# Minibinder mutations against a DUF1934 protein

The target is a DUF1934 domain-containing protein from Bacillota.

Target sequence: MKIPIDIKIDSERIYSELGFRNGEEVPAPETSSMRFNGFMKKTKQGIQVEYSEIGESGKKSSVTTINTFGDNRIVSVNRIGQLNSHMVFEEGKCHTCIYDTGFFPMHLRVCTKGLTNNLSLQGGKIDIDYSVEIVGNLAEKNKLSVSVSPDKSIIIS

Starting binder sequence: RRPLRLERRFRGEDDPVVIKIRYLLMPSEKAESEADEVGVIIFKLIRKGQQSIRIPLPVPGDLSPEEIRRIAEEVLEKIAEKYGLVEE

Computed backbone of the complex, before any changes:
């Protein structure tokens, strides 16, 4: 059974200052806030959240699936479409992500500093503090917040 | 000597599409010299209502600013072609 939901994605990206030459400015943190409509369902291992991004001409450009595991201790984010990636977040652990945009596929090492997850079938929030390593070096630090609210205004018959 | 910060705007159906280009020089634990460093050119595709797409391109760390700009412009053309973008 799928529950219609409203999803808010907030992110903050901070580039590593160690990756800049002398005299170059370190970029300011980049932030974004986006909202999507999607669905949530219970799975054997936890909860699955799914939403689509709609590109120009009204066609789906990507589908994102978020799964929770291990009593909310582990979170995966799978994105398929114009960007293919599967990131796994587990506090205190690093996981390899194959990151493929169709141009220059890469292996990223995603290391989770902190993970807070109270998502339930009544909604909730997942907060992830992680870093990304490219070619064995720290490239950026990210904070990702996924806020999920059931959308009672949608009636599914 | 200026940092490589390119922004190109493209025509979208309703709203413009922006590609931001940045260059990062990545220190390596194993690098003994500047020639052993790795650079990364990052293309960030921004479209309204969609999460951005970041396209990292590793390059040798000893490239000159002119070489980096030339590579970025060549790859930008390929990205624009793939996404059907026409520069504004």

All structures and binding changes described here are computational predictions, not measurements.

## Variant 1: Ser28Asn + Gln51Phe

What happens when two loops of the starting binder change through Ser28Asn + Gln51Phe?

Result: A large predicted loss, so the starting binder remains the working design. Binder Ser28 has a backbone hydrogen bond with target Asn137, while binder Gln51 lies against target Met34, Phe36 and Glu53 and hydrogen-bonds to Tyr51 and Glu53. Phenylalanine cannot reproduce an amide's hydrogen bonds, which may matter. However, the variant cannot be placed reliably on the target, and the pair alone does not show which mutation is responsible.

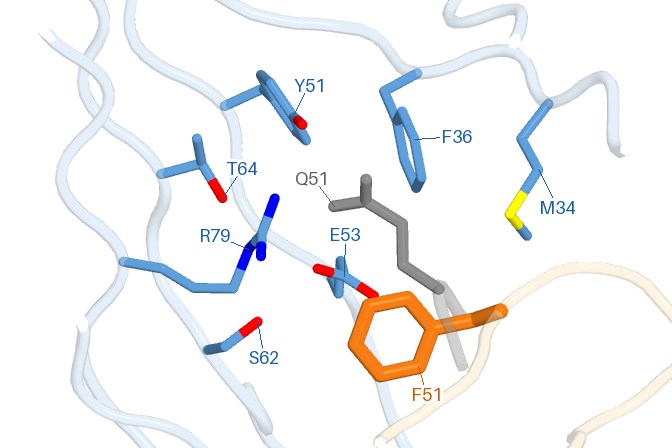
Gln51Phe laid onto the working design's pose, with the old side chain gray, the new one orange, and target residues including Met34, Phe36, Tyr51 and Glu53 blue. These views use one predicted model apiece and draw its polar contacts as dashes; the text goes by what most predictions agree on, which may be fewer bonds.

## Variant 2: Gln50Phe + Ile53Leu

How does the binder fare with Gln50Phe + Ile53Leu, in a loop and the adjoining fourth strand?

Result: The pair is computed to be unfavorable and is dropped. In the working design, Gln50 hydrogen-bonds to target Ser61 and Ile53 rests against target Gln82. An aromatic ring lacks glutamine's polar group, and leucine branches differently from isoleucine. Either could contribute, but the new complex is too uncertain to interpret.

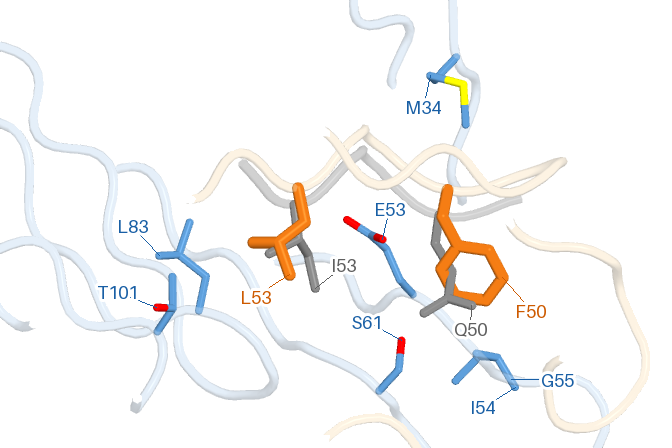
Gln50Phe + Ile53Leu among target residues including Met34, Glu53, Ser61 and Leu83.

## Variant 3: Val75Phe

What does Val75Phe do in the binder's helix?

Result: It gives a predicted gain and joins the working design. Binder Val75 has no consistent contact with the target, whereas Phe75 reaches Phe103 and Phe104 in a target loop. The larger side chain probably spans a gap that valine leaves open, burying nonpolar surface against those rings. Elsewhere, binder Pro27 loses contact with target Leu18.

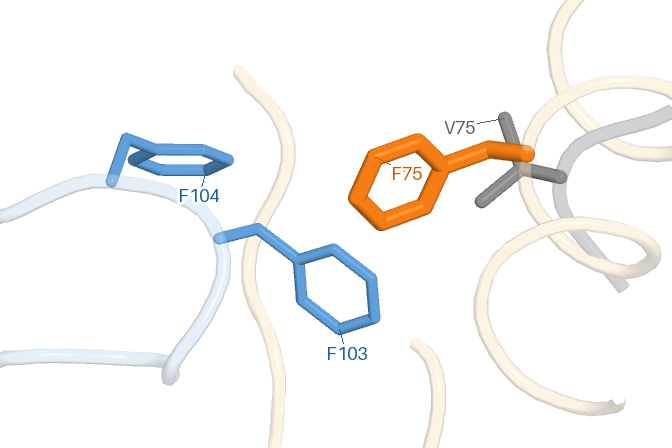
Val75Phe beside target Phe103 and Phe104.

## Variant 4: Pro58Met

Does Pro58Met, in the binder's fourth strand, alter predicted binding?

Result: There is little computed change, and proline stays. Binder Pro58 contacts target Met106 and Val135; methionine contacts Ile134 and Val135. Binder Val38 also loses touch with target Val135. The flexible side chain seems to exchange one hydrophobic arrangement for another of similar value.

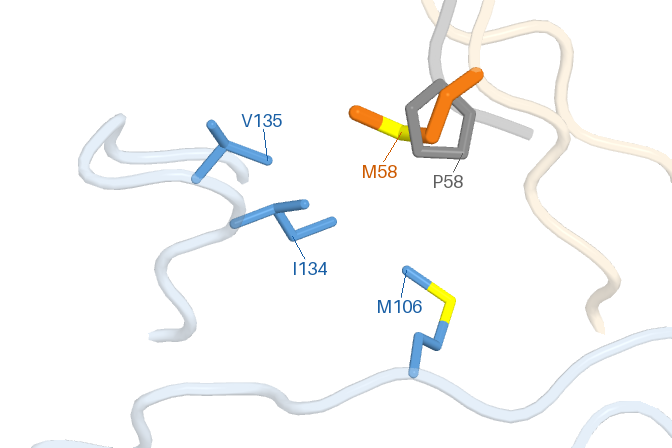
Pro58Met with target Met106, Ile134 and Val135.

## Variant 5: Lys82Gly

What follows from Lys82Gly in the binder's helix?

Result: The mutation is computed to be strongly unfavorable and is discarded. Binder Lys82 lies along target Gly102 and Phe103 and hydrogen-bonds to the Gly102 backbone. Glycine only grazes Phe103, and binder Phe75 separates from target Phe104. Lysine probably suits this loop because it offers both a hydrocarbon stem and a polar tip. Glycine has neither and may also loosen the helix.

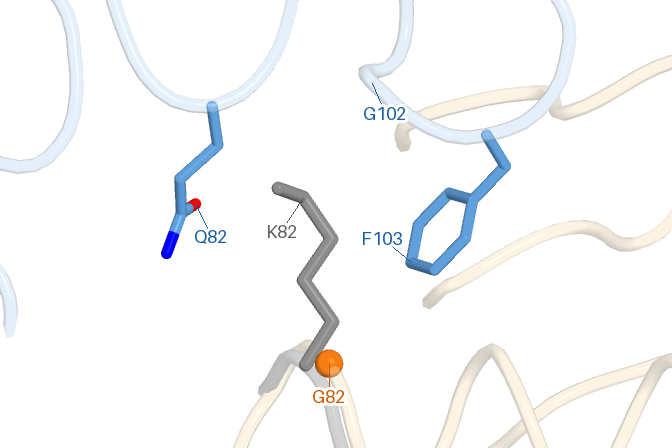
Lys82Gly near target Gln82, Gly102 and Phe103.

## Variant 6: Arg5Glu

How does the charge reversal Arg5Glu play out in the binder's first strand?

Result: Predicted binding is about the same, so arginine is retained. Binder Arg5 has no regular partner on the target, and glutamate merely brushes target Pro27. Charge appears to matter little at this peripheral position.

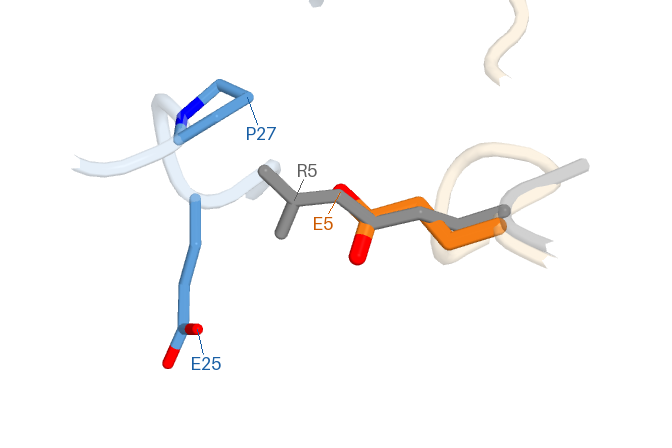
Arg5Glu with target Glu25 and Pro27.

## Variant 7: Met26Leu

What is the effect of Met26Leu, in the loop after the binder's second strand?

Result: Leucine is computed to be favorable and is carried forward with Phe75. Both the old and new side chains sit against target Asn137 and Ala139, so the partners alone do not explain the gain. Leucine is less flexible and may fit this strand surface at a smaller cost in motion. Binder Pro27 also gains contact with target Ser16, while binder Asp14 approaches the similarly charged target Glu56.

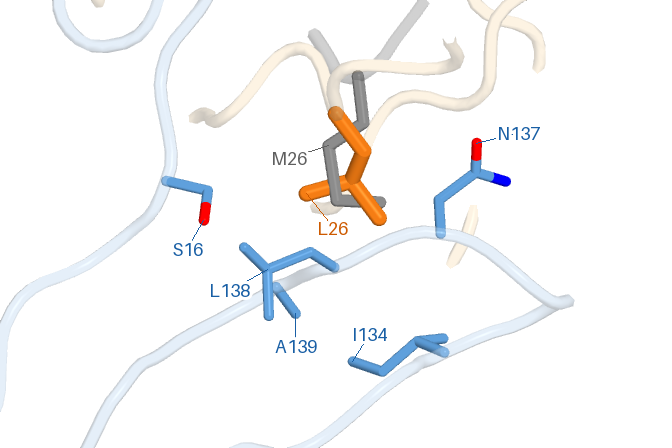
Met26Leu among target Ser16, Ile134, Asn137, Leu138 and Ala139.

## Variant 8: Ser52Asp

What does Ser52Asp do in the loop before the binder's fourth strand?

Result: The predicted effect is neutral, and the working design keeps serine. Either residue forms a backbone hydrogen bond with target Arg79. That bond needs no particular side chain, which may explain the tolerance, and the added negative charge forms no salt bridge with the arginine.

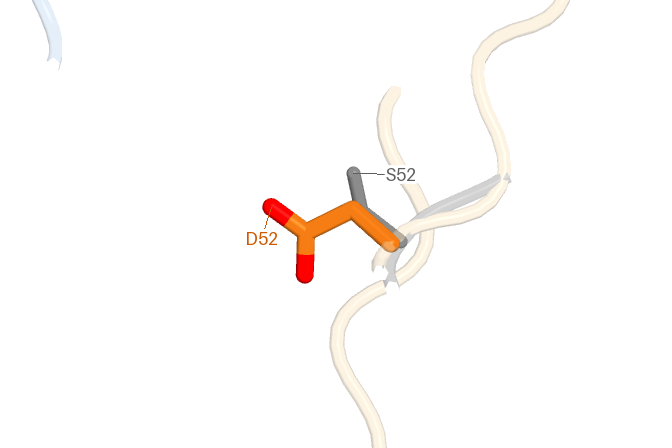
Ser52Asp, with no target residue near enough to be drawn.

## Variant 9: Glu37Tyr

How does Glu37Tyr fare in the loop before the binder's third strand?

Result: Neither a clear gain nor a clear loss is predicted, so it is set aside. Binder Glu37 makes only glancing contact with target Leu18, and tyrosine finds no lasting partner. A large ring apparently adds little without a surface to settle against.

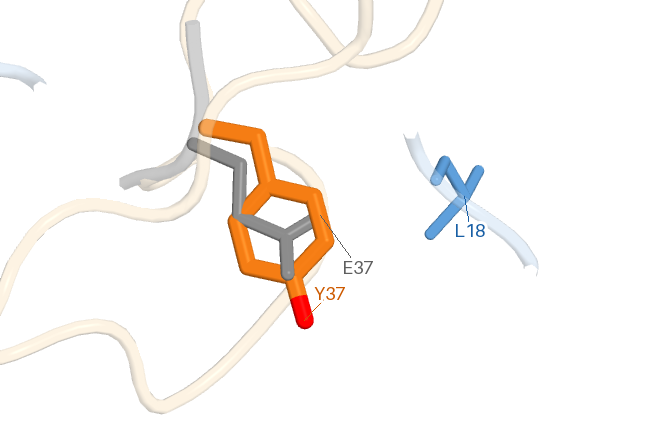
Glu37Tyr near target Leu18.

## Variant 10: Pro58Trp

What happens with Pro58Trp in the binder's fourth strand?

Result: The predicted loss is large, and proline remains. Binder Pro58 rests against target Met106, but the tryptophan variant yields no trustworthy binding pose. Because methionine is tolerated here, the removal of proline is unlikely to be the whole cause. More plausibly, the bulky, rigid indole does not fit the space.

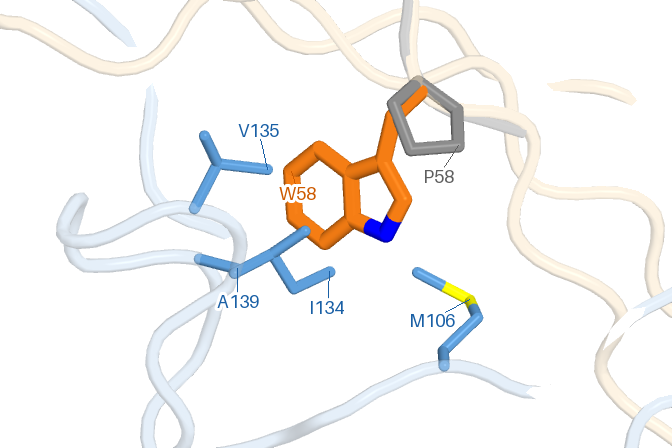
Pro58Trp laid onto the working design's pose, with target Met106, Ile134, Val135 and Ala139.

## Variant 11: Phe75Met

How does Phe75Met, in the binder's helix, compare with the working design?

Result: The two are computed to be roughly equal, and Phe75 stays. Phenylalanine touches target Phe103 and Phe104, while methionine keeps only Phe103. Taken together with valine's poorer showing, this suggests that hydrophobic reach matters more here than aromaticity.

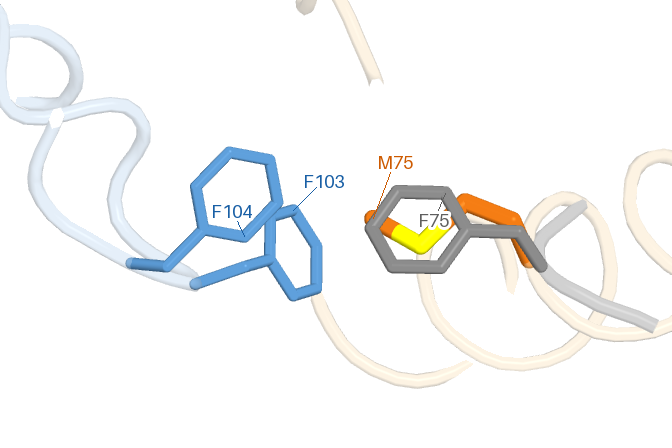
Phe75Met beside target Phe103 and Phe104.

## Variant 12: Pro3Val

What comes of Pro3Val, in the loop near the binder's N-terminus?

Result: Valine is computed to be strongly unfavorable and is not kept. Binder Pro3 skims target Glu17, whereas valine lies against target Glu24. Other contacts shift too: binder Leu24 trades target Glu17 for Phe20, binder Pro27 leaves target Ser16, and binder Lys82 loses its hydrogen bond to target Gly102. Proline's rigidity may help position the binder, but the local contacts do not account for so large an effect.

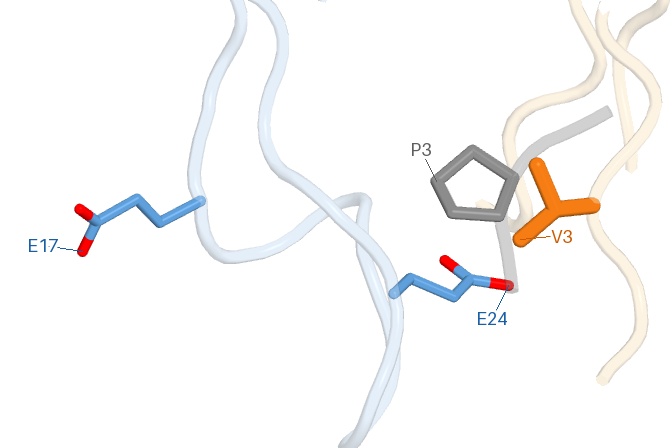
Pro3Val with target Glu17 and Glu24.

## Variant 13: Gln51Phe

What does the binder loop mutation Gln51Phe do on its own?

Result: It produces a large predicted loss, so glutamine is retained. Binder Gln51 nestles against target Met34, Phe36 and Glu53, hydrogen-bonds to Tyr51, and has backbone hydrogen bonds with Glu53 and Arg79. The variant's placement is uncertain, but the ring probably suits neither the shape nor the polarity of this site. This mutation could therefore explain the outcome of variant 1, although the effect of Ser28Asn remains unknown.

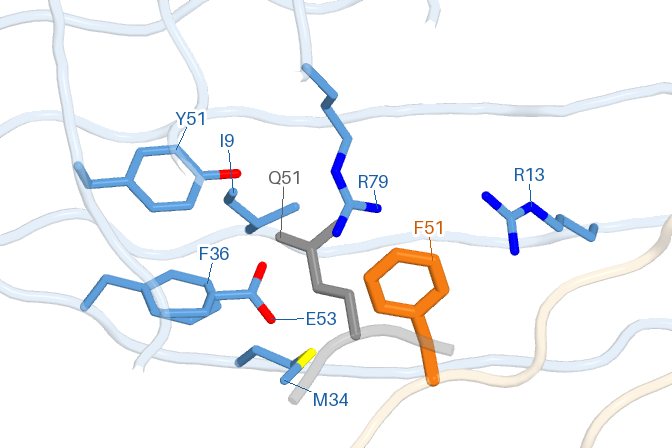
Gln51Phe among target residues including Met34, Phe36, Tyr51, Glu53 and Arg79.

## Variant 14: Lys44His

How does Lys44His fare in the binder's third strand?

Result: A loss is predicted, and lysine stays. Binder Lys44 forms a salt bridge with target Glu30, while histidine scarcely reaches target Arg13 and Glu30. Histidine is shorter and mostly uncharged at neutral pH, so the missing charge pair is the likely cause.

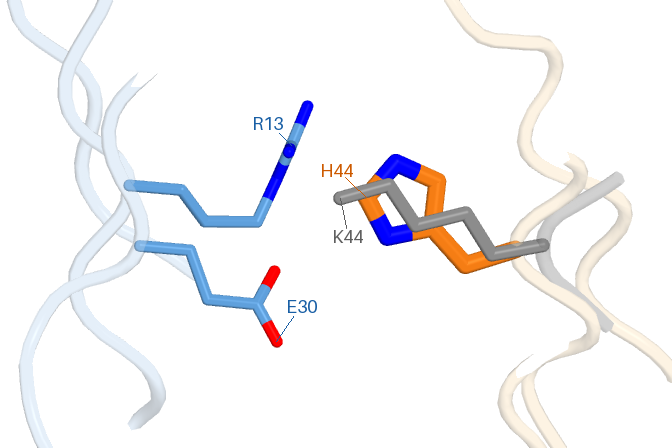
Lys44His near target Arg13 and Glu30.

## Variant 15: Glu37Arg + Ile53Glu

What happens when Glu37Arg + Ile53Glu changes charges in a binder loop and the fourth strand?

Result: The pair is computed to be favorable, and both mutations enter the working design. Binder Arg37 lies against target Leu18, which glutamate only brushes. Binder Ile53 contacts target Gln82 and Leu83; its replacement keeps Leu83 and forms a salt bridge with target Arg79. Binder Asp14 also moves from the like-charged target Glu56 to a salt bridge with target Lys59. Better charge pairing is a plausible explanation, but neither mutation is tested alone, so the credit belongs to the pair.

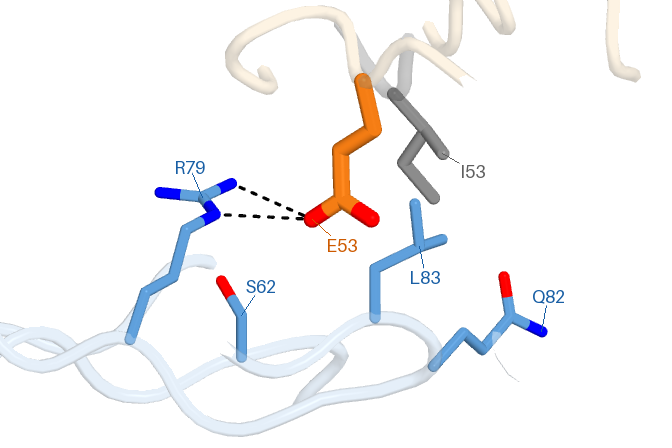
Ile53Glu with target Ser62, Arg79, Gln82 and Leu83.

## Variant 16: Gln51Val

What is the effect of Gln51Val, in the loop before the binder's fourth strand?

Result: A large predicted loss leaves the working design as it is. Valine keeps no consistent target contact, giving up glutamine's packing against target Met34, Phe36 and Glu53 and its hydrogen bonds to Tyr51 and Glu53. The salt bridge from binder Asp14 to target Lys59 also disappears. Since small and large nonpolar replacements both fare badly, the site probably favors glutamine's combination of length and polar tip.

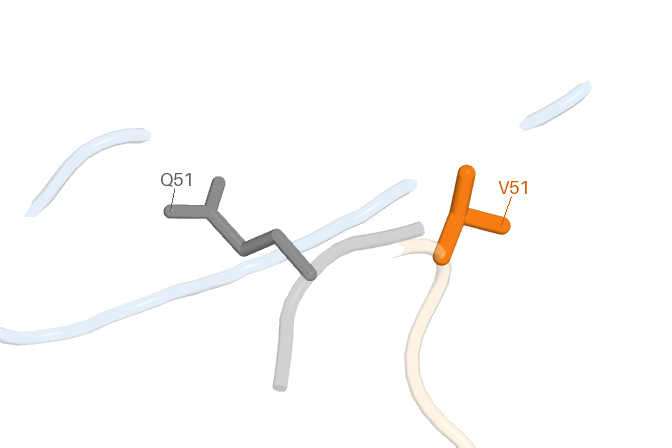
Gln51Val, with the previous binder laid onto the new pose and no target residue close enough to be drawn.

## The final design

The best design overall is variant 15, carrying Met26Leu + Glu37Arg + Ile53Glu + Val75Phe. It shows a large predicted gain over the starting binder, and its interface is modelled with confidence.

Final binder sequence: RRPLRLERRFRGEDDPVVIKIRYLLLPSEKAESEADRVGVIIFKLIRKGQQSERIPLPVPGDLSPEEIRRIAEEFLEKIAEKYGLVEE

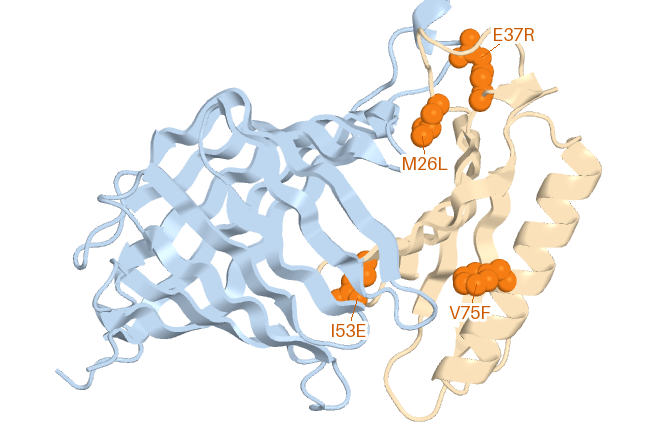
The final complex, with the target pale blue, the binder pale orange and the side chains that differ from the start as orange spheres.

## What this target wants from a binder

The predictions favor polar side chains that reach specific partners: glutamine at binder position 51 for target Tyr51 and Glu53, lysine at 44 for target Glu30, and lysine at 82 for the target loop at Gly102 and Phe103. Glutamate at binder position 53, facing target Arg79, is favored in combination with arginine at 37.

For packing, they favor a long hydrophobic side chain at binder position 75, either phenylalanine or methionine, against target Phe103, and leucine at 26 against target Asn137 and Ala139. Binder position 58 accepts proline or methionine.

They argue against phenylalanine or valine at binder position 51, tryptophan at 58, glycine at 82, histidine at 44 and valine in place of Pro3. Side chains that hardly engage the target, as with Arg5Glu, Glu37Tyr and Ser52Asp, offer little predicted benefit.